Client: Which surface of the target does this nanobody cover?

Consultant: The target is an ASCH domain-containing protein from Caldilineaceae, and the binder lies across a loop, neighbouring strands and a helix. All structures and effects here are predicted; none is measured.

Client: Here are the sequences, each numbered sequentially.

Target: MRIVNRRTVIAKHGHADEAVKLLKGGEIVSRVYRSHYGTFDAVALEVEFESVEAMERGWAEWGATAEAEQFMKRWVEITEPGGTNEVWILE

Starting binder: QVQLVESGGGSVQAGGSLRLSCAASGSTFSIYAMGWFRQAPGKEREGVAALRIDEGSTYYADSVKGRFTVSLDNAKNTVYLQMNSLKPEDTALYYCAAETKPRMRLLRASYYDYWGQGTQVTVSA

This is the structural model for those sequences.
Amino acid sequence: MRIVNRRTVIAKHGHADEAVKLLKGGEIVSRVYRSHYGTFDAVALEVEFESVEAMERGWAEWGATAEAEQFMKRWVEITEPGGTNEVWILE
Amino acid sequence: QVQLVESGGGSVQAGGSLRLSCAASGSTFSIYAMGWFRQAPGKEREGVAALRIDEGSTYYADSVKGRFTVSLDNAKNTVYLQMNSLKPEDTALYYCAAETKPRMRLLRASYYDYWGQGTQVTVSA
Repeated sequence: MRIVNRRTVIAKHGHADEAVKLLKGGEIVSRVYRSHYGTFDAVALEVEFESVEAMERGWAEWGATAEAEQFMKRWVEITEPGGTNEVWILE
Repeated sequence: QVQLVESGGGSVQAGGSLRLSCAASGSTFSIYAMGWFRQAPGKEREGVAALRIDEGSTYYADSVKGRFTVSLDNAKNTVYLQMNSLKPEDTALYYCAAETKPRMRLLRASYYDYWGQGTQVTVSA
């Protein structure tokens, strides 16, 4: 069953543009969103997967890469902790 | 199934350009992504460039960013790799690949089920 994994964070004040750039700059196939009206500085990433199992494997594999390590060093500096992690069924 | 045929390989001096083509046939409406991979003698096959068919989003290995461009014909049956500012290190057998399932990373060879026979690119100093 195909799914979309949507992850939303709040960028620290003045950092929303950089957060978007970091999400778009890697090799992860995704859609990237920034709030226009609504929660200030919200940035979201959507990734499509064939299944929840594929999603879990994909993130684990990415998390083990040097790219992910470099991404996380800057990411934690420019985003607030927390956010949301959603799975939606693609009908 | 999907069948892939590469063309456009050849020999060129460093600094030159080549354009590779990959024509897809068969169940092409099911293609999610197409990619270019290369394998030099004694090395593992590596991802070069890829394109997500439905959105046109493109992905590049760091070693080719700014020099190579992947593009899609409007009919979505043919993908091109424009290779500029070629270096001897770009010498390899270049393969076209296609995948029908959504994949998180498009430069991973193990994610592709369909492969062409390859076309040789040779760049002399």

The first trial edits the binder with Y32S/R103I/L107F. Y32 and R103 graze target V29, and L107 has no stable partner. Should this go into affinity maturation?

Consultant: Yes; it is predicted to boost binding and becomes the incumbent, the best design so far. I103 still grazes V29, and S32 has no lasting contact. The backbones of binder F107 and L106 now hydrogen-bond to target E27, and binder R108 forms a salt bridge with target E61. Salt bridges to target E48 and R31 disappear. Better seating of the binder's CDR3 loop may explain the gain.

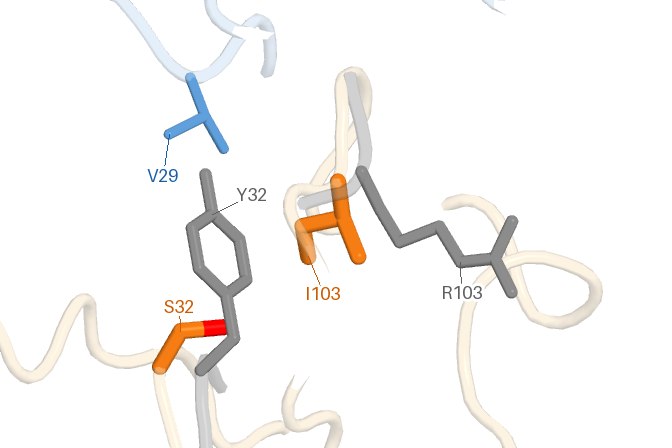
R103I and Y32S with target V29; old side chains are gray, new ones orange and target residues blue. Dashes in these pictures mark polar contacts in a single prediction; some don't hold up in repeat predictions, and the text doesn't count them.

Client: Next is E55F/R105Y/L106G. E55 brushes target S30 and R31, R105 bridges to E27 and E61 and lies against W62, and L106 touches E27 and V29. What is the binding consequence?

Consultant: Greatly reduced predicted binding, with no reliable pose. Tyrosine cannot form salt bridges, and glycine may loosen the loop.

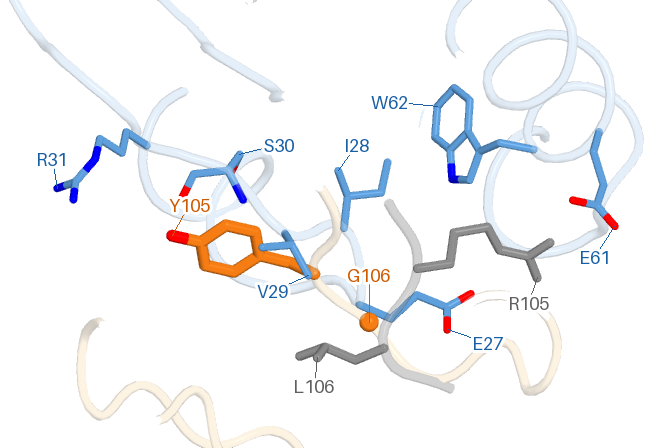
R105Y and L106G, overlaid on the incumbent's pose, with target E27, V29 and E61.

Client: With K101Y/P102R, K101 skims target E50, and P102 rests on E48 and F49. Is this variant a poorer binder than the incumbent?

Consultant: Yes, far poorer in the prediction, and its placement is uncertain. Proline restricts the backbone, so replacing it may cost the loop its shape.

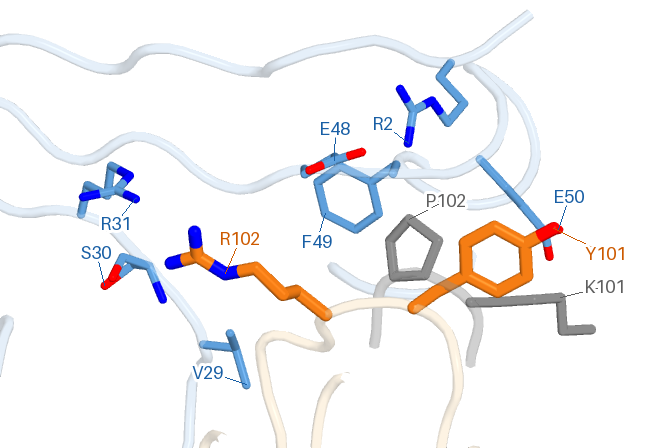
P102R and K101Y, overlaid on the incumbent's pose, with target E48, F49 and E50.

Client: R105S/Y111K replaces the bridging arginine and a tyrosine that grazes target G58 and E61. Does the binder become less sticky?

Consultant: Yes, much less by prediction, with no dependable pose. A lysine at 111 apparently cannot replace the positive charge at 105.

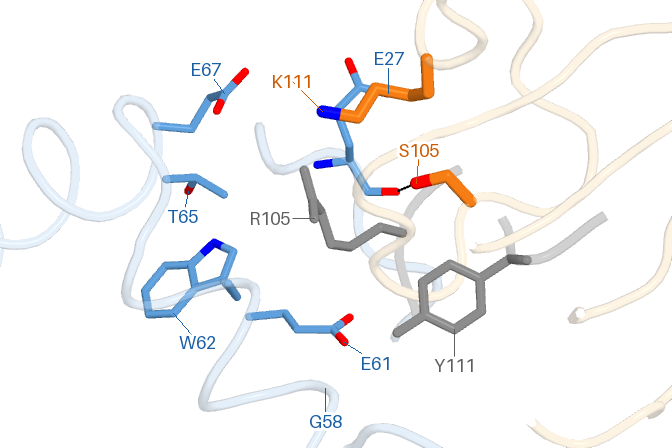
R105S and Y111K with target E27, E61 and W62.

Client: P102T/M104R changes the proline and M104, which nestles among target I28, F49, G58, W59 and W62 and pairs backbones with V29. Is it worth maturing?

Consultant: No; it seems to undermine predicted binding severely, and no convincing complex emerges. Burying a charge in that hydrophobic pocket is probably costly.

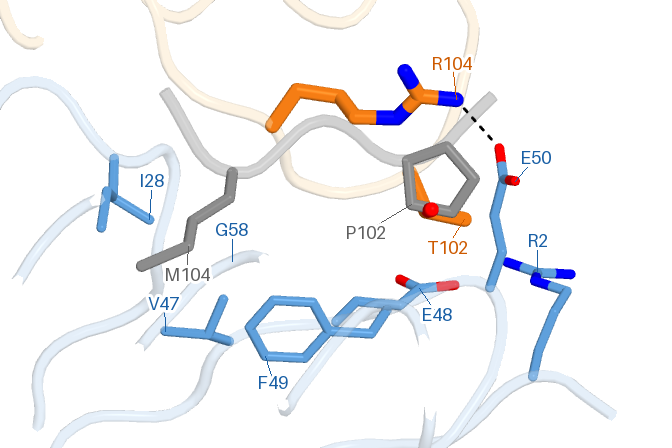
M104R and P102T with target I28, F49 and G58.

Client: In R105F/F107L/A109P, R105 holds its salt bridges, F107's backbone bonds to target E27, and A109 has no regular contact. How would you summarise the effect?

Consultant: Reduced binding is predicted. F105 lies against target E27, I28 and W62, but its salt bridges are gone, as are the backbone bonds from binder 106 and 107. New polar contacts elsewhere apparently fail to compensate.

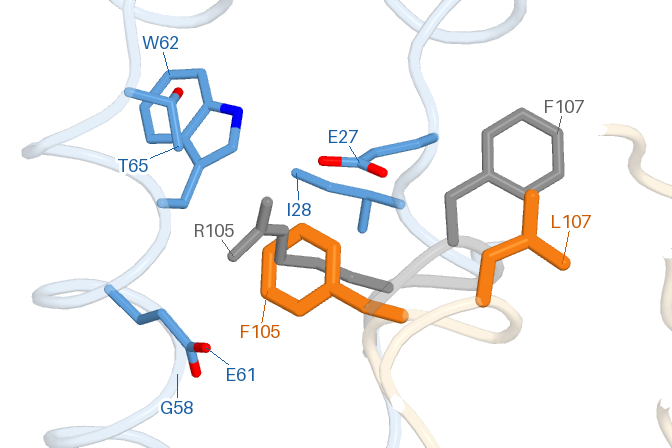
R105F and F107L with target E27, I28 and W62.

Client: D54S/R105W/F107N alters D54, which brushes target R31, and two residues engaging E27. Does it bind more poorly?

Consultant: Yes, much more poorly as modelled, without a trustworthy pose. Tryptophan offers bulk but no charge for the target's glutamates, which may matter.

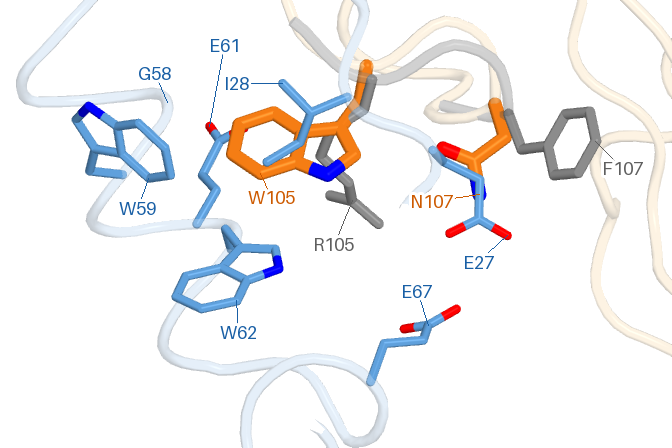
R105W and F107N with target E27, E61 and W62.

Client: Y59F/P102S/R105S changes Y59, lightly touching target K24 and G26, plus the proline on F49 and the arginine on E27. Is it less sticky?

Consultant: Yes, far less is expected, and it finds no clear pose. The serines probably sacrifice both loop rigidity and charge pairing.

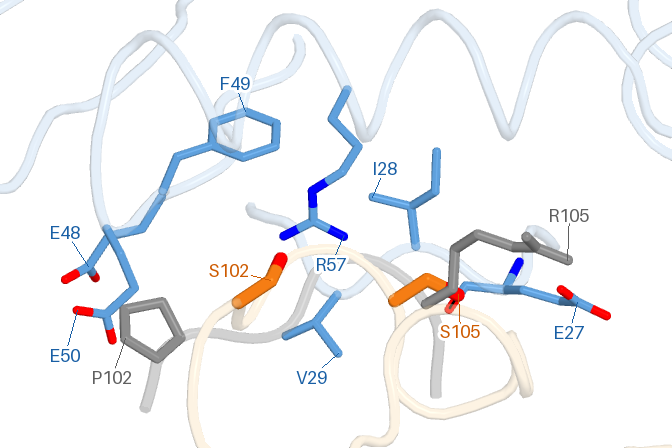
R105S and P102S with target E27, E48 and F49.

Client: D54W/R105W/L106Y puts aromatics at residues touching target R31, E27 and V29, respectively. Should it advance?

Consultant: No; predicted binding falls sharply, and its placement is unresolved. Lost charge or crowding could be responsible.

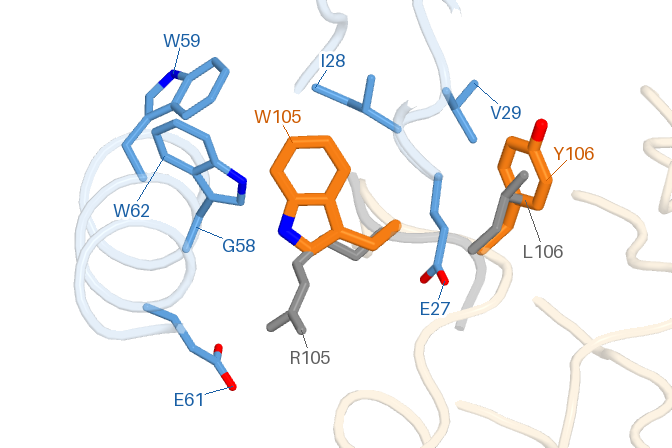
R105W and L106Y with target E27, V29 and W62.

Client: I103M/R105A replaces the isoleucine grazing target V29 and the arginine bridging E27 and E61. What follows for binding?

Consultant: A large predicted loss, with no credible pose. Alanine cannot reach the glutamates, though the methionine may also contribute.

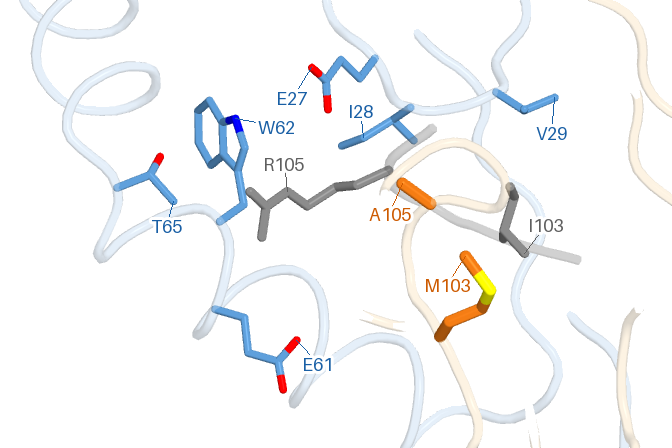
R105A and I103M with target E27, V29 and E61.

Client: In D54R/L106W, D54 skims target R31, while L106 rests on V29 and pairs backbones with E27. Is this a poorer binder?

Consultant: No, it is predicted to be better, and it becomes the incumbent, retaining Y32S/R103I/L107F. W106 keeps the backbone bond and covers both E27 and V29, while R54 has no stable contact. Binder Y59 also settles against target E27, and P102 against E50. The broad indole ring plausibly helps, though the edits are not tested separately.

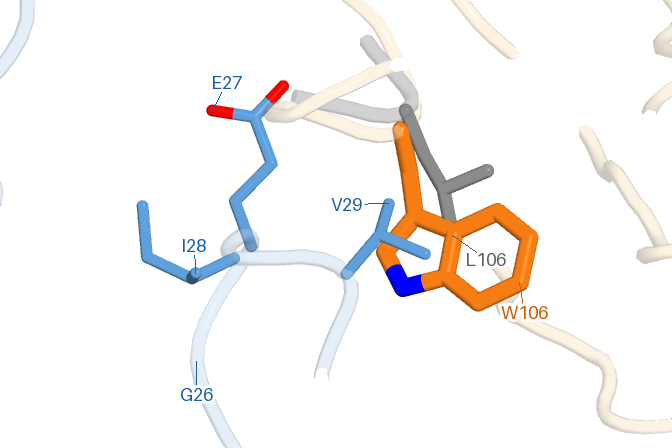
L106W with target G26, E27, I28 and V29.

Client: With R52H/P102K/R108K, R52 leans on target V29, P102 spans E48 to E50, and R108 bridges to E61. Does stickiness drop?

Consultant: Yes, steeply in the prediction, leaving no reliable pose. Even beside glutamates, lysine may be a poor trade for proline's shape.

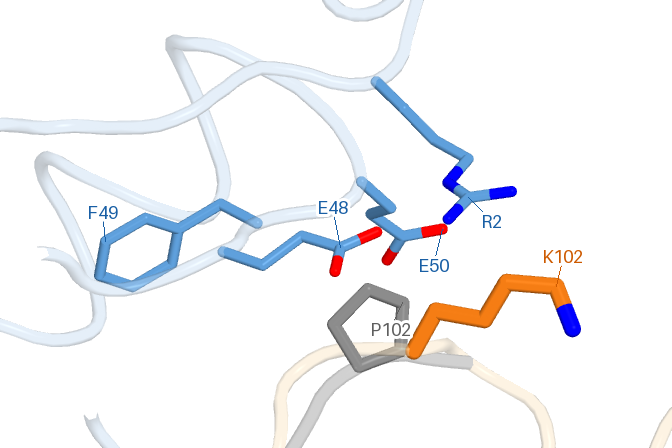
P102K, overlaid on the incumbent's pose, with target E48, F49 and E50.

Client: For R105K/R108A/Y111W, the arginines bridge to target E27 and E61, respectively, and Y111 grazes G58 and E61. Does it merit maturation?

Consultant: No; predicted binding suffers badly. K105 bridges to target E67 instead, A108 only brushes E27, and W111 lies on F49 and G58. The extra packing seemingly cannot replace the original salt bridges.

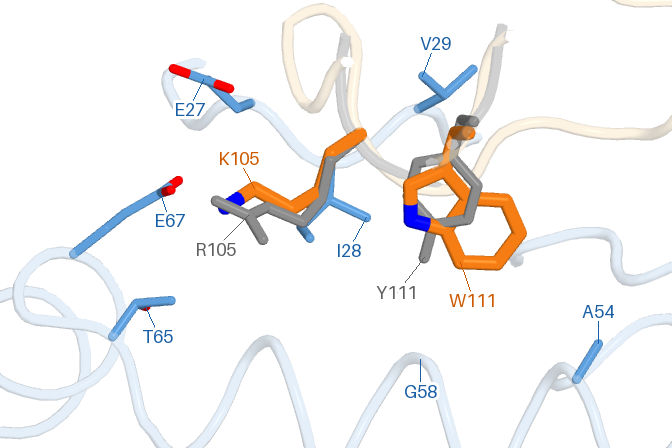
R105K and Y111W with target E27, G58 and E67.

Client: In Y59N/I103M, Y59 rests on target G26 and E27, and I103 now sits against V29. What is the consequence?

Consultant: Greatly reduced computed binding. N59 trades ring packing for a hydrogen bond to the G26 backbone, and M103 still meets V29. Such modest changes do not explain so large a loss.

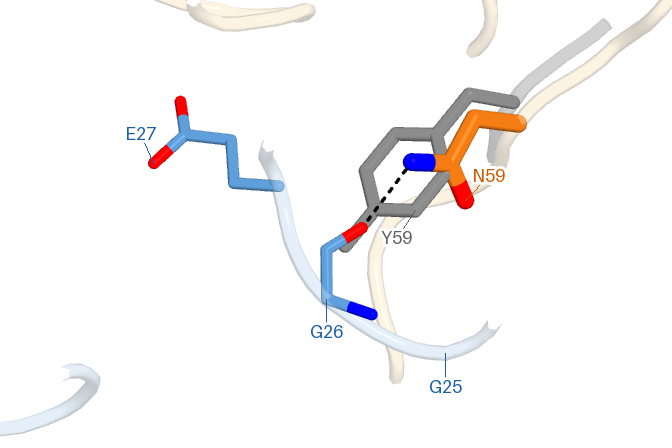
Y59N with target G25, G26 and E27.

Client: I103N/W106L/F107L edits the residues lying along target E27 and V29. Is it poorer than the incumbent?

Consultant: Yes, far poorer by prediction, with no settled pose. Smaller or more polar side chains probably cover this stretch less well.

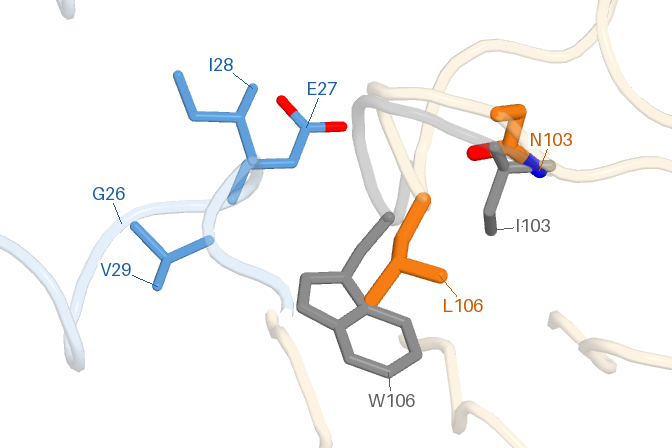
W106L and I103N with target E27 and V29.

Client: I103R/M104W/F107L changes the pocket methionine and the residues touching target V29 and E27. Is it less sticky?

Consultant: Yes, much less as modelled. W104 keeps the methionine's partners, but R103 and L107 make only glancing contact, and binder P102 loses its packing on target E48 to E50. The larger ring may displace the loop.

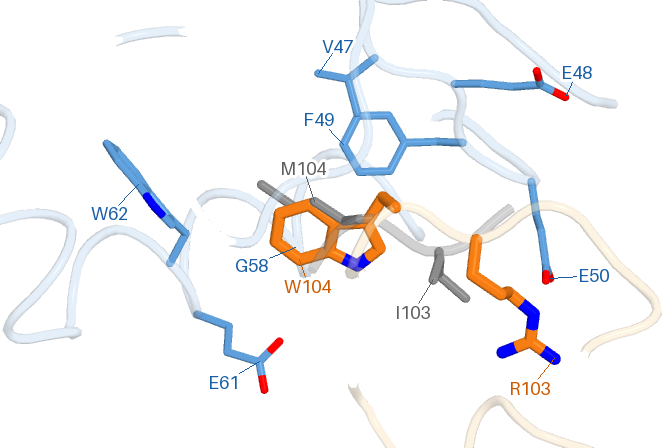
M104W and I103R with target E48, F49 and W62.

Client: P102I/M104Y replaces the proline on target E48 to E50 and the methionine in the pocket. Should it go forward?

Consultant: No; a large loss of binding is predicted. I102 gains target R2 and a backbone bond to E50 but leaves F49. Y104 hydrogen-bonds to the G58 backbone but loses I28, W59 and W62. Flexible methionine likely fits the pocket better than a rigid ring.

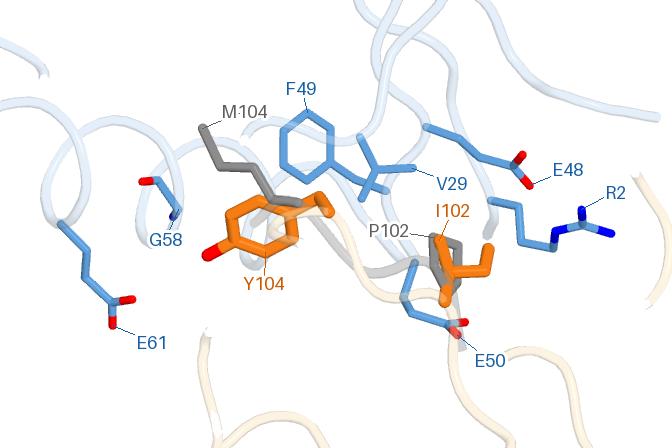
M104Y and P102I with target F49, E50 and G58.

Client: I103R/R105F/W106Y changes residues that together cover target E27, V29 and W62. How does binding respond?

Consultant: It is predicted to weaken greatly, with no dependable pose. Losing the E27 salt bridge and the hydrophobic cover over V29 may both count.

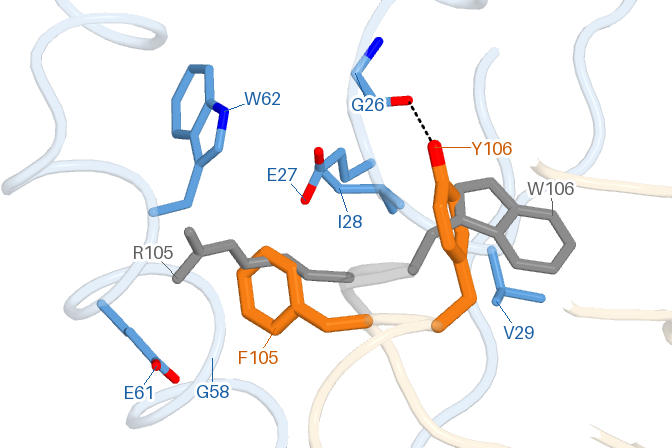
R105F and W106Y with target E27, V29 and W62.

Client: Which design is best overall?

Consultant: Y32S/D54R/R103I/L106W/L107F, which has a confidently modelled interface and is predicted to bind far better than the start.

Its sequence is: QVQLVESGGGSVQAGGSLRLSCAASGSTFSISAMGWFRQAPGKEREGVAALRIREGSTYYADSVKGRFTVSLDNAKNTVYLQMNSLKPEDTALYYCAAETKPIMRWFRASYYDYWGQGTQVTVSA

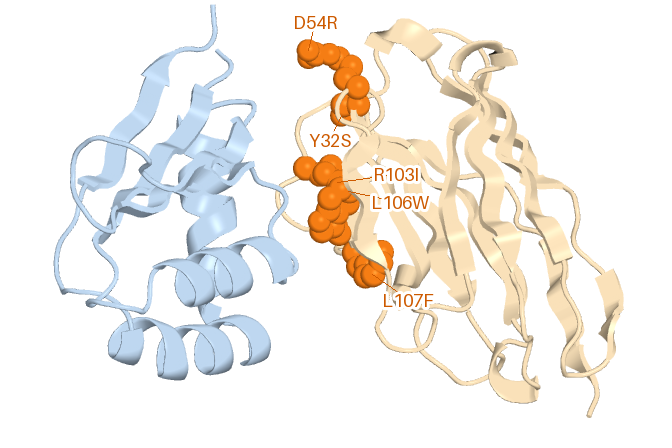
The final complex, target pale blue and binder pale orange, with side chains that differ from the start as orange spheres.

Client: What does this target want from a binder?

Consultant: The predictions favor a CDR3 loop that pairs its backbone with target E27 and V29. On the binder, they favor rigid proline at 102 against target E48 to E50, flexible methionine at 104 in the hydrophobic pocket, and arginines at 105 and 108 for target E27 and E61. Isoleucine at 103, tryptophan at 106 and tyrosine at 59 cover the target's G26 to V29 stretch, with phenylalanine at 107 alongside.

Every trial combines edits, so individual preferences are inferences. Still, the predictions argue against replacing binder P102 or R105, putting a charge or ring at 104, and giving up hydrophobic cover over target V29.